# Designing an antibody Fv against ribosomal protein bS16

The target is small ribosomal subunit protein bS16 from Candidatus Roizmanbacteria.

Target sequence: MATTLRLFKIGKKGYHTFKIVAVDRRYKADGDYIEALGAYNPNVDPVAFELKKERFEYWTNKGAIISEGLGKLLKNKDIKKKL

Starting heavy (HC) and light (LC) variable domains, each numbered sequentially: VH: EVQLQESGPSLVKPSQTLSLTCSVTGDSIDVDYWNWIRKFPGNKLEYMGYIIIFGRTAYNPSLESRISITRDTSKNQYYLQLNSVTTEDTATYFCARIPSYRRSMYWGQGTTLTVSS VL: QAVVTQESALTTSPGETVTLTCRSSTGAVTTSNYANWVQEKPDHLFTGLIGGTSNRIPGVPARFSGSLIGDKAALTITGAQTEDEAIYFCALRYSKYWVFGGGTKLTVL

Here is the predicted structure of the unmutated complex.
């Protein structure tokens, strides 16, 4: 089990958005990923957030680690409302 | 600093349900693995199970018919219920945190519970 | 069901290096078992030492280190101290749950 669930930053200066991805531990954070699990756009109000819960749970059931950054996002009150 | 504290009765009669509470301070219980572990007389440790994000649980197969782990995120507490106890369930019960981002164990203080008539 | 095996007892002296081992009945211990080492002192005082095979938990003295040696997980105490006299448990993860070893009683004389 070398899989991590994490945020993958995309976009341009001053307008960064994120994919929520499953990656193999051996790959770099800005490299290849196994599967896209969702998206997070902090630049809009209310913030845009979506998560494929069934796919997220598939990976956590396989023992995937949730990165510290993604974990903090999931603890955010506004994000929890969207889950 | 995250702290875990077990609470509940010290004595339960056979055939009843054992119920324990873990109170957590210093962090939210939303994401990490929140576990129950017990130590029997004679130095045997048994992993019981966890609760994690979305209220998902996993249990030791040996206990699956009797165990329930639940939580109340508004109180920052999680709970153990073990049904139909016998004297063989006499143990010291621990709550334990395993962070979502690494597999390190942070232990509570432990509470001893005796099953006796 | 997996069985995790540890030495029942070891004796060492202050200043010596001692290594405790942790074996899995299912085969070689790998990093995917996330070996943990936990110290028990009197009055059920459990303190995590090592997680994820080799990661020292913050606040744990540097003399404690974790590794894989051959097909086993290992806890090495470099320069044992009298306060290190305790029972040491290893835990290995199998899928969704953990299995603990029987514990090693370390005596420091």
């Amino acid at each position: 089990m070398a899989t991590t669930l994490r945020l993958f930053k995309i976009g341009k200066k001053g307008y960064h958005t994120f994919k929520i991805v499953a990656v193999d531990r051996r790959y770099k954070a800005d490299g290849d990923y196994i599967e896209a699990l969702g998206a997070y756009n902090p630049n809009v109000d209310p913030v845009a957030f979506e998560l494929k819960k069934e796919r997220f749970e598939y990976w956590t059931n396989k023992g995937a680690i949730i990165s510290e950054g993604l974990g903090k996002l999931l603890k955010n009150k506004d994000i929890k409302k969207k889950l | 600093e995250v702290q875990l504290q077990e609470s509940g009765p010290s004595l339960v009669k056979p055939s009843q349900t054992l119920s324990l509470t873990c109170s957590v301070t210093g962090d939210s219980i939303d994401v990490d693995y929140w576990n129950w572990i017990r130590k029997f007389p004679g130095n045997k440790l048994e992993y019981m199970g966890y609760i994690i994000i979305f209220g998902r649980t996993a249990y030791n197969p040996s206990l699956e018919s009797r165990i329930s782990i639940t939580r109340d995120t508004s109180k920052n507490q999680y709970y153990l219920q073990l049904n139909s106890v016998t004297t063989e369930d006499t143990a010291t019960y621990f709550c334990a945190r395993i962070p979502s981002y690494r597999r390190s164990m942070y232990w509570g203080q432990g509470t001893t519970l005796t099953v006796s008539s | 069901q997996a069985v995790v095996t540890q030495e029942s007892a070891l004796t060492t002296s202050p200043g010596e290096t001692v290594t405790l081992t942790c074996r899995s009945s299912t085969g070689a211990v790998t990093t995917s078992n996330y070996a943990n080492w936990v110290q028990e002192k009197p009055d059920h005082l459990f303190t995590g030492l090592i997680g994820g095979t080799s990661n020292r938990i913050p606040g744990v003295p540097a003399r404690f280190s974790g590794s894989l040696i051959g097909d086993k997980a290992a806890l090495t105490i470099t320069g044992a101290q009298t306060e290190d006299e305790a029972i040491y448990f290893c835990a290995l993860r199998y899928s969704k749950y953990w299995v603990f070893g029987g514990g090693t009683k370390l005596t420091v004389l």

All structures and outcomes here are computed predictions, not laboratory measurements.

## Step 1. HC Arg56Phe and LC Ser32Asp

For binding to the target, HC Arg56Phe with LC Ser32Asp is predicted to be beneficial. In CDR-H2, Arg56 forms a salt bridge with target Glu57; phenylalanine instead lies against the target helix at Lys53, Phe56 and Glu57. In CDR-L1, a serine that grazes target Met1 becomes an aspartate paired with target Arg25. Either the broader packing or the new charge pair could be responsible. Both mutations are kept.

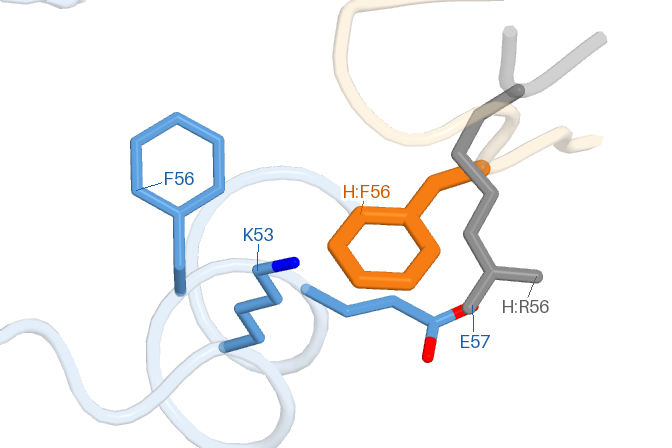
HC Arg56Phe beside target Lys53, Phe56 and Glu57, with the old side chain gray, the new one orange and target residues blue. Each close-up shows one of several predicted models, with close polar atoms joined by dashes; the text follows the consensus of the predictions, so the two can differ.

## Step 2. LC Ser95Tyr and Lys96Leu

Carrying LC Ser95Tyr and Lys96Leu, the modelled complex appears less stable than the best design so far. In CDR-L3, Ser95 brushes target Asn61, Lys62 and Gly63, whereas tyrosine only skims Gly63. Leucine rests on target Asn61 as lysine does. The added hydrophobicity seems to buy no packing, and the pair is dropped.

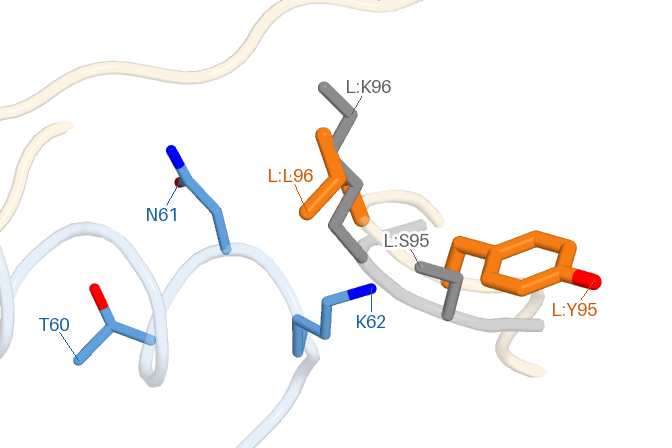
LC Ser95Tyr and Lys96Leu near target Thr60, Asn61 and Lys62.

## Step 3. HC Arg103Ala and LC Arg93Trp

In the model, HC Arg103Ala with LC Arg93Trp appears to compromise binding. Alanine in CDR-H3 cannot make arginine's hydrogen bonds to the backbone of target Gly63 and Ala64. Tryptophan in CDR-L3 extends the contact from target Gly63 to Lys62. Their effects cannot be separated, and neither is kept.

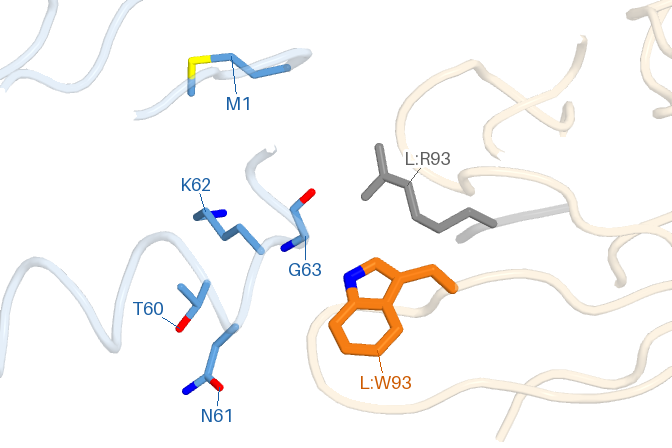
LC Arg93Trp with target Met1 and Thr60 to Gly63.

## Step 4. HC Ser28Trp and Ile52Ser

The HC Ser28Trp and Ile52Ser variant is predicted to bind less well. Tryptophan in CDR-H1 reaches target Lys75, while serine in CDR-H2 replaces light contact with target Thr60 and Ile66 by a hydrogen bond to Glu57. The binder shifts, however, and HC Asp30 loses its salt bridge to target Lys80. The rearrangement may outweigh the new contacts. Both are discarded.

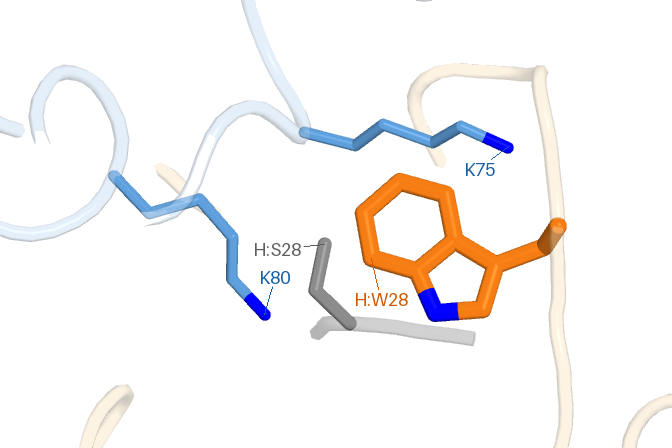
HC Ser28Trp near target Lys75 and Lys80, with the old binder superimposed on the new pose.

## Step 5. HC Ile52His and Arg103Ile

For binding, HC Ile52His with Arg103Ile is predicted to be very harmful. The model cannot place this binder reliably, so no new contacts can be read. Histidine puts a polar ring at 52, and isoleucine lacks arginine's hydrogen-bond donors at 103; either might matter. The pair is dropped.

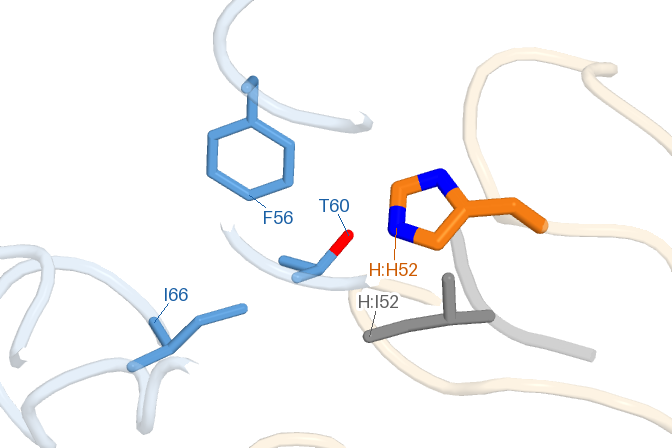
HC Ile52His with target Phe56, Thr60 and Ile66.

## Step 6. HC Arg103Gln

Carrying HC Arg103Gln, the modelled complex appears more stable than the best design so far. Glutamine gives up the hydrogen bonds to target Gly63 and Ala64 and only grazes Lys75, while HC Asp32 gains a salt bridge to that lysine. Removing a positive charge may suit this lysine-rich surface, although the residue's own contacts do not explain the gain. Gln103 is kept.

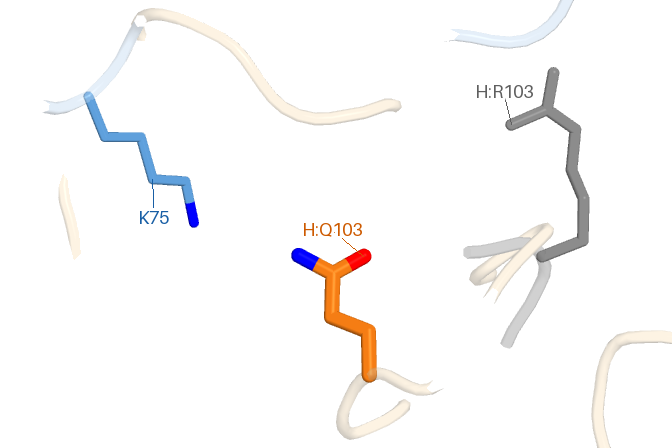
HC Arg103Gln near target Lys75, with the old binder superimposed on the new pose.

## Step 7. LC Arg93Phe

In the model, LC Arg93Phe appears to weaken binding. Arginine lies against target Ile65, whereas the ring settles on Asn61, Lys62 and Gly63. The binder moves, and HC Phe56 loses touch with target Phe56. As with tryptophan, an aromatic residue here may gain local contact without improving the overall fit. Arg93 stays.

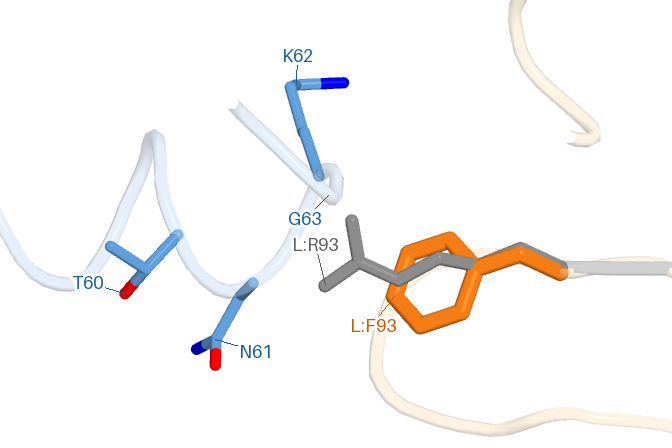
LC Arg93Phe beside target Thr60 to Gly63, with the old binder superimposed on the new pose.

## Step 8. HC Tyr101Gln and LC Asp32Asn

The HC Tyr101Gln and LC Asp32Asn variant is essentially unchanged in predicted binding. Glutamine in CDR-H3 retains contact with target Glu68 but not Ser67, and neutral asparagine forfeits the salt bridge to target Arg25. Unless the effects cancel, neither the ring nor the charge seems essential. Neither mutation is adopted.

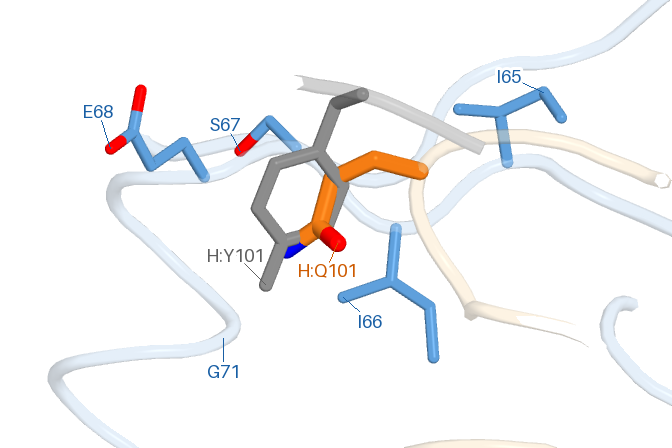
HC Tyr101Gln with target Ile65 to Glu68 and Gly71.

## Step 9. HC Ile53Leu

For binding, HC Ile53Leu is predicted to be beneficial. Both isomers sit in CDR-H2 against target Phe56 and Leu74. Nearby, HC Tyr33 and Tyr50 gain hydrogen bonds to the target Thr60 backbone, though HC Asp32 loses its salt bridge. Leucine's different branching may seat the loops better on this hydrophobic patch. Leu53 is kept.

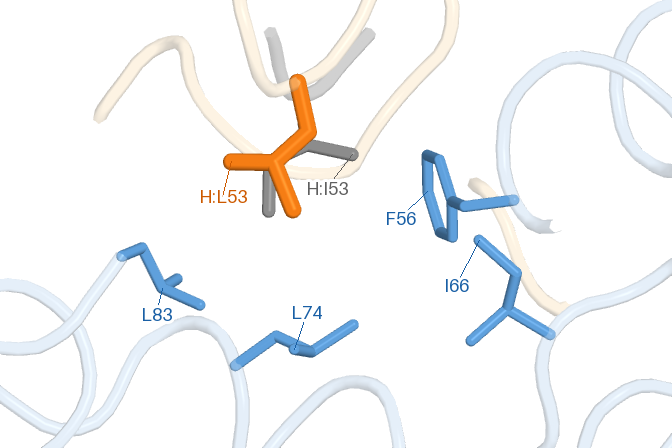
HC Ile53Leu among target Phe56, Ile66, Leu74 and Leu83.

## Step 10. HC Ile52Pro

Carrying HC Ile52Pro, the modelled complex appears far less stable than the best design so far. Isoleucine rests on target Thr60, but proline meets Glu57. HC Leu53 parts from target Leu74, and HC Phe56 from target Lys53 and Phe56. Proline's constrained backbone probably reshapes CDR-H2, and new hydrogen bonds to target Glu57 do not compensate. Ile52 stays.

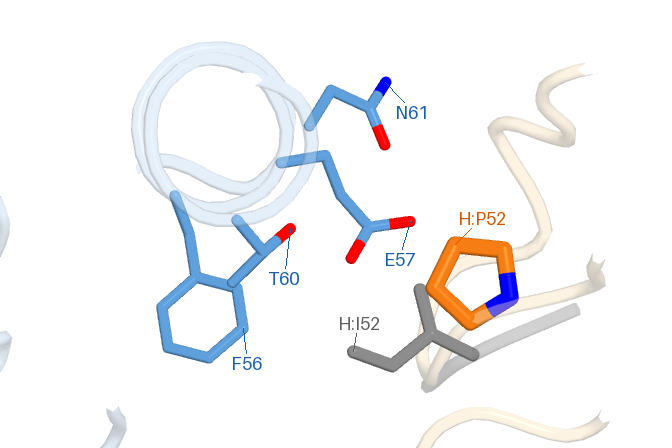
HC Ile52Pro with target Phe56, Glu57, Thr60 and Asn61.

## Step 11. HC Ile98Leu and LC Asp32Glu

In the model, HC Ile98Leu with LC Asp32Glu appears to boost binding. Neither residue at 98, in CDR-H3, touches the target consistently. The longer glutamate moves a hydrogen bond from the backbone of target Ala2 to that of Met1. HC Asp32 regains its salt bridge to target Lys75, and HC Ser100 moves from target Ile66 to Ile65. The benefit may be indirect, and both mutations are kept.

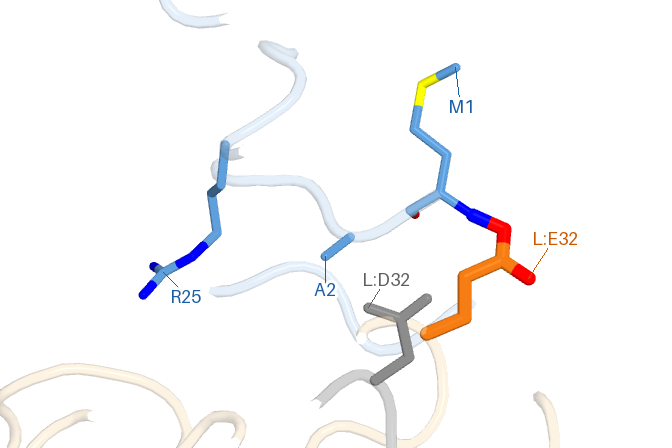
LC Asp32Glu near target Met1, Ala2 and Arg25.

## Step 12. HC Tyr33Lys

The HC Tyr33Lys variant is severely impaired in predicted binding. In CDR-H1, tyrosine leans on target Thr60 and hydrogen-bonds to the backbone of Thr60 and Ala64. Flexible lysine only brushes these residues, and LC Tyr34 loses several contacts too. A rigid ring with a polar tip seems to suit this exposed backbone. Tyr33 stays.

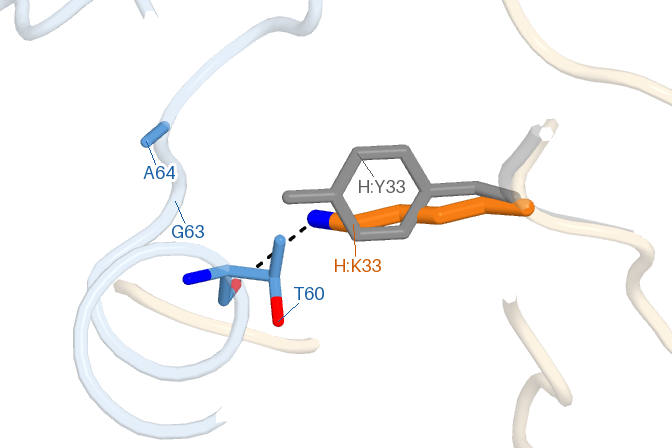
HC Tyr33Lys beside target Thr60, Gly63 and Ala64.

## Step 13. HC Gln103Pro and LC Tyr34Phe

For binding, HC Gln103Pro with LC Tyr34Phe is predicted to be harmful. Proline loses the hydrogen bond that glutamine now makes to the target Ile66 backbone. In CDR-L1, phenylalanine lacks the hydroxyl, loses the bond to the target Thr3 backbone and retains only the Ile65 contact. Either loss could matter, and both mutations are dropped.

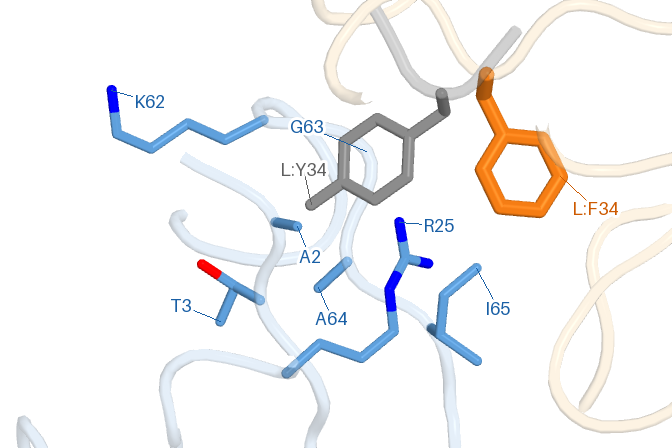
LC Tyr34Phe with target Ala2, Thr3, Arg25 and Lys62 to Ile65.

## Step 14. HC Tyr101Val

Carrying HC Tyr101Val, the modelled complex appears about as stable as the best design so far. Tyrosine touches target Ile65, while valine has no lasting partner. As step 8 suggests, this ring seems to contribute little. Valine is not adopted.

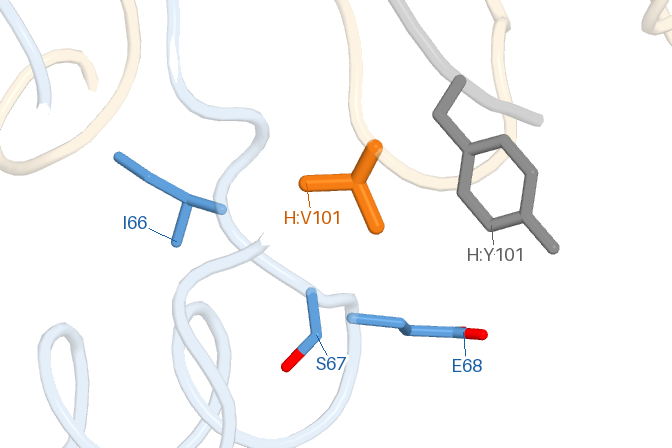
HC Tyr101Val near target Ile66, Ser67 and Glu68, with the old binder superimposed on the new pose.

## Step 15. HC Tyr33Asp and Gln103Arg

In the model, HC Tyr33Asp with Gln103Arg appears to compromise binding severely. Neither new residue holds the target, and HC Tyr50 loses its hydrogen bonds to target Thr60 and Asn61. Aspartate is probably too short to replace tyrosine, but restoring arginine may also contribute. Both are discarded.

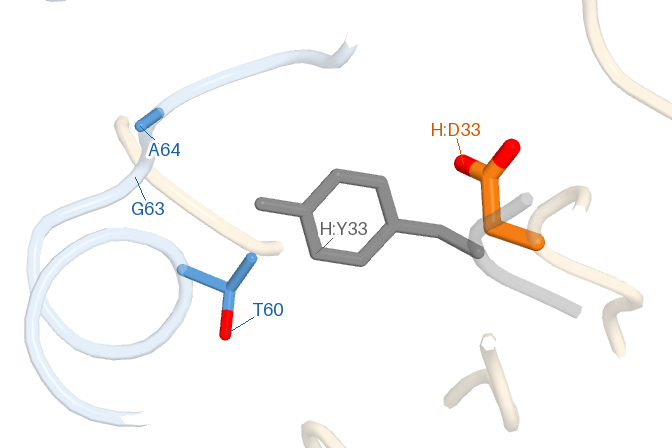
HC Tyr33Asp beside target Thr60, Gly63 and Ala64.

## Step 16. HC Asp32Ile

The HC Asp32Ile variant is greatly impaired in predicted binding. This CDR-H1 aspartate pairs with target Lys75, whereas isoleucine merely grazes target Ile66. The lost charge is a likely cause, though step 9 improves without this salt bridge, so loop shape may matter too. Asp32 stays.

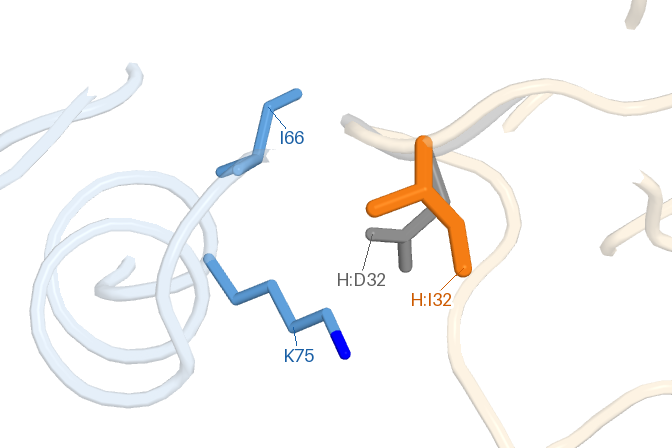
HC Asp32Ile near target Ile66 and Lys75.

## Step 17. HC Asp30Val

For binding, HC Asp30Val is predicted to be inconsequential. Valine in CDR-H1 still lies against target Lys80 but cannot form aspartate's salt bridge. This charge pair apparently adds little, perhaps because water competes for it. Valine is not adopted.

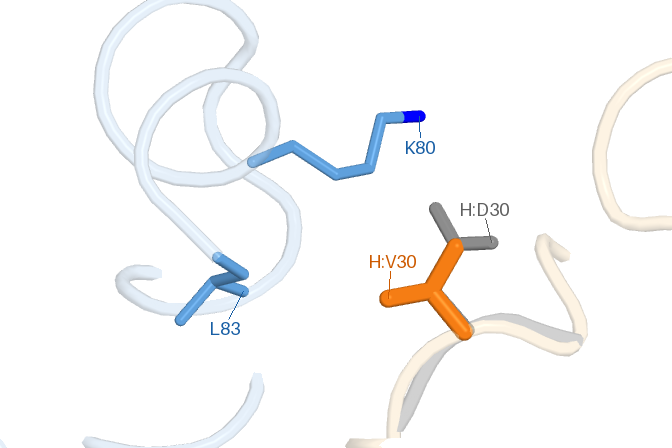
HC Asp30Val near target Lys80 and Leu83.

## Step 18. HC Tyr33Leu and Leu53Ile

Carrying HC Tyr33Leu and Leu53Ile, the modelled complex appears far less stable than the best design so far. Isoleucine still meets target Phe56 and Leu74, but leucine at 33 loses all of tyrosine's contacts. Step 12 points to the missing tyrosine as the main cause, although this variant also reverses step 9. Both are dropped.

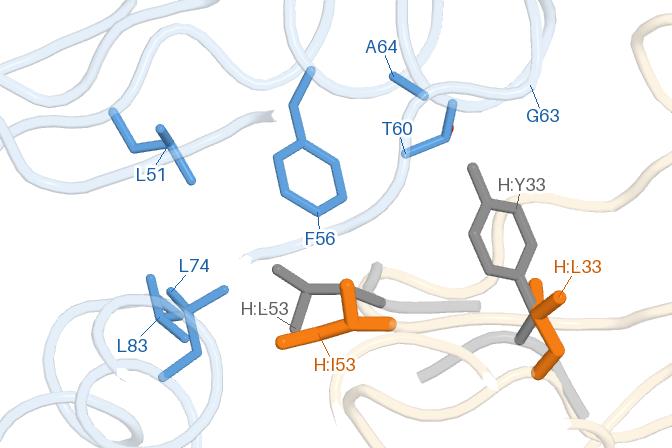
HC Tyr33Leu and Leu53Ile with target Leu51, Phe56, Thr60, Gly63, Ala64, Leu74 and Leu83.

## What the predictions favor

The best design overall comes from step 11 and carries HC Ile53Leu, Arg56Phe, Ile98Leu and Arg103Gln with LC Ser32Glu. Its interface is confidently modelled, and it is predicted to bind far better than the start.

Final sequences: VH: EVQLQESGPSLVKPSQTLSLTCSVTGDSIDVDYWNWIRKFPGNKLEYMGYIILFGFTAYNPSLESRISITRDTSKNQYYLQLNSVTTEDTATYFCARLPSYRQSMYWGQGTTLTVSS VL: QAVVTQESALTTSPGETVTLTCRSSTGAVTTENYANWVQEKPDHLFTGLIGGTSNRIPGVPARFSGSLIGDKAALTITGAQTEDEAIYFCALRYSKYWVFGGGTKLTVL

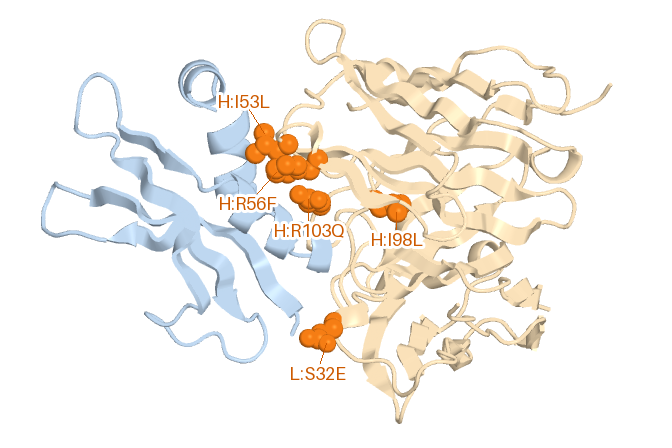
The final complex, with the target pale blue, the binder pale orange and side chains that differ from the start as orange spheres.

The predictions favor a hydrophobic CDR-H2, with HC Ile52, Leu53, Phe54 and Phe56 gathered around target Phe56 and extending to Leu51, Leu74 and Leu83. The target backbone from Thr60 to Ile66 suits hydrogen-bonding side chains, with the clearest support for HC Tyr33 and for glutamine over arginine at HC 103. Target Lys75 favors an acidic partner at HC 32, while LC Glu32 and Tyr34 hold the target's N-terminus.

HC 30 and 101 tolerate the substitutions tried. The predictions argue against replacing HC Tyr33 or Asp32, against proline at HC 52 and, less certainly, against polar residues there. They also disfavor aromatic rings at LC 93, even though these touch more of the target.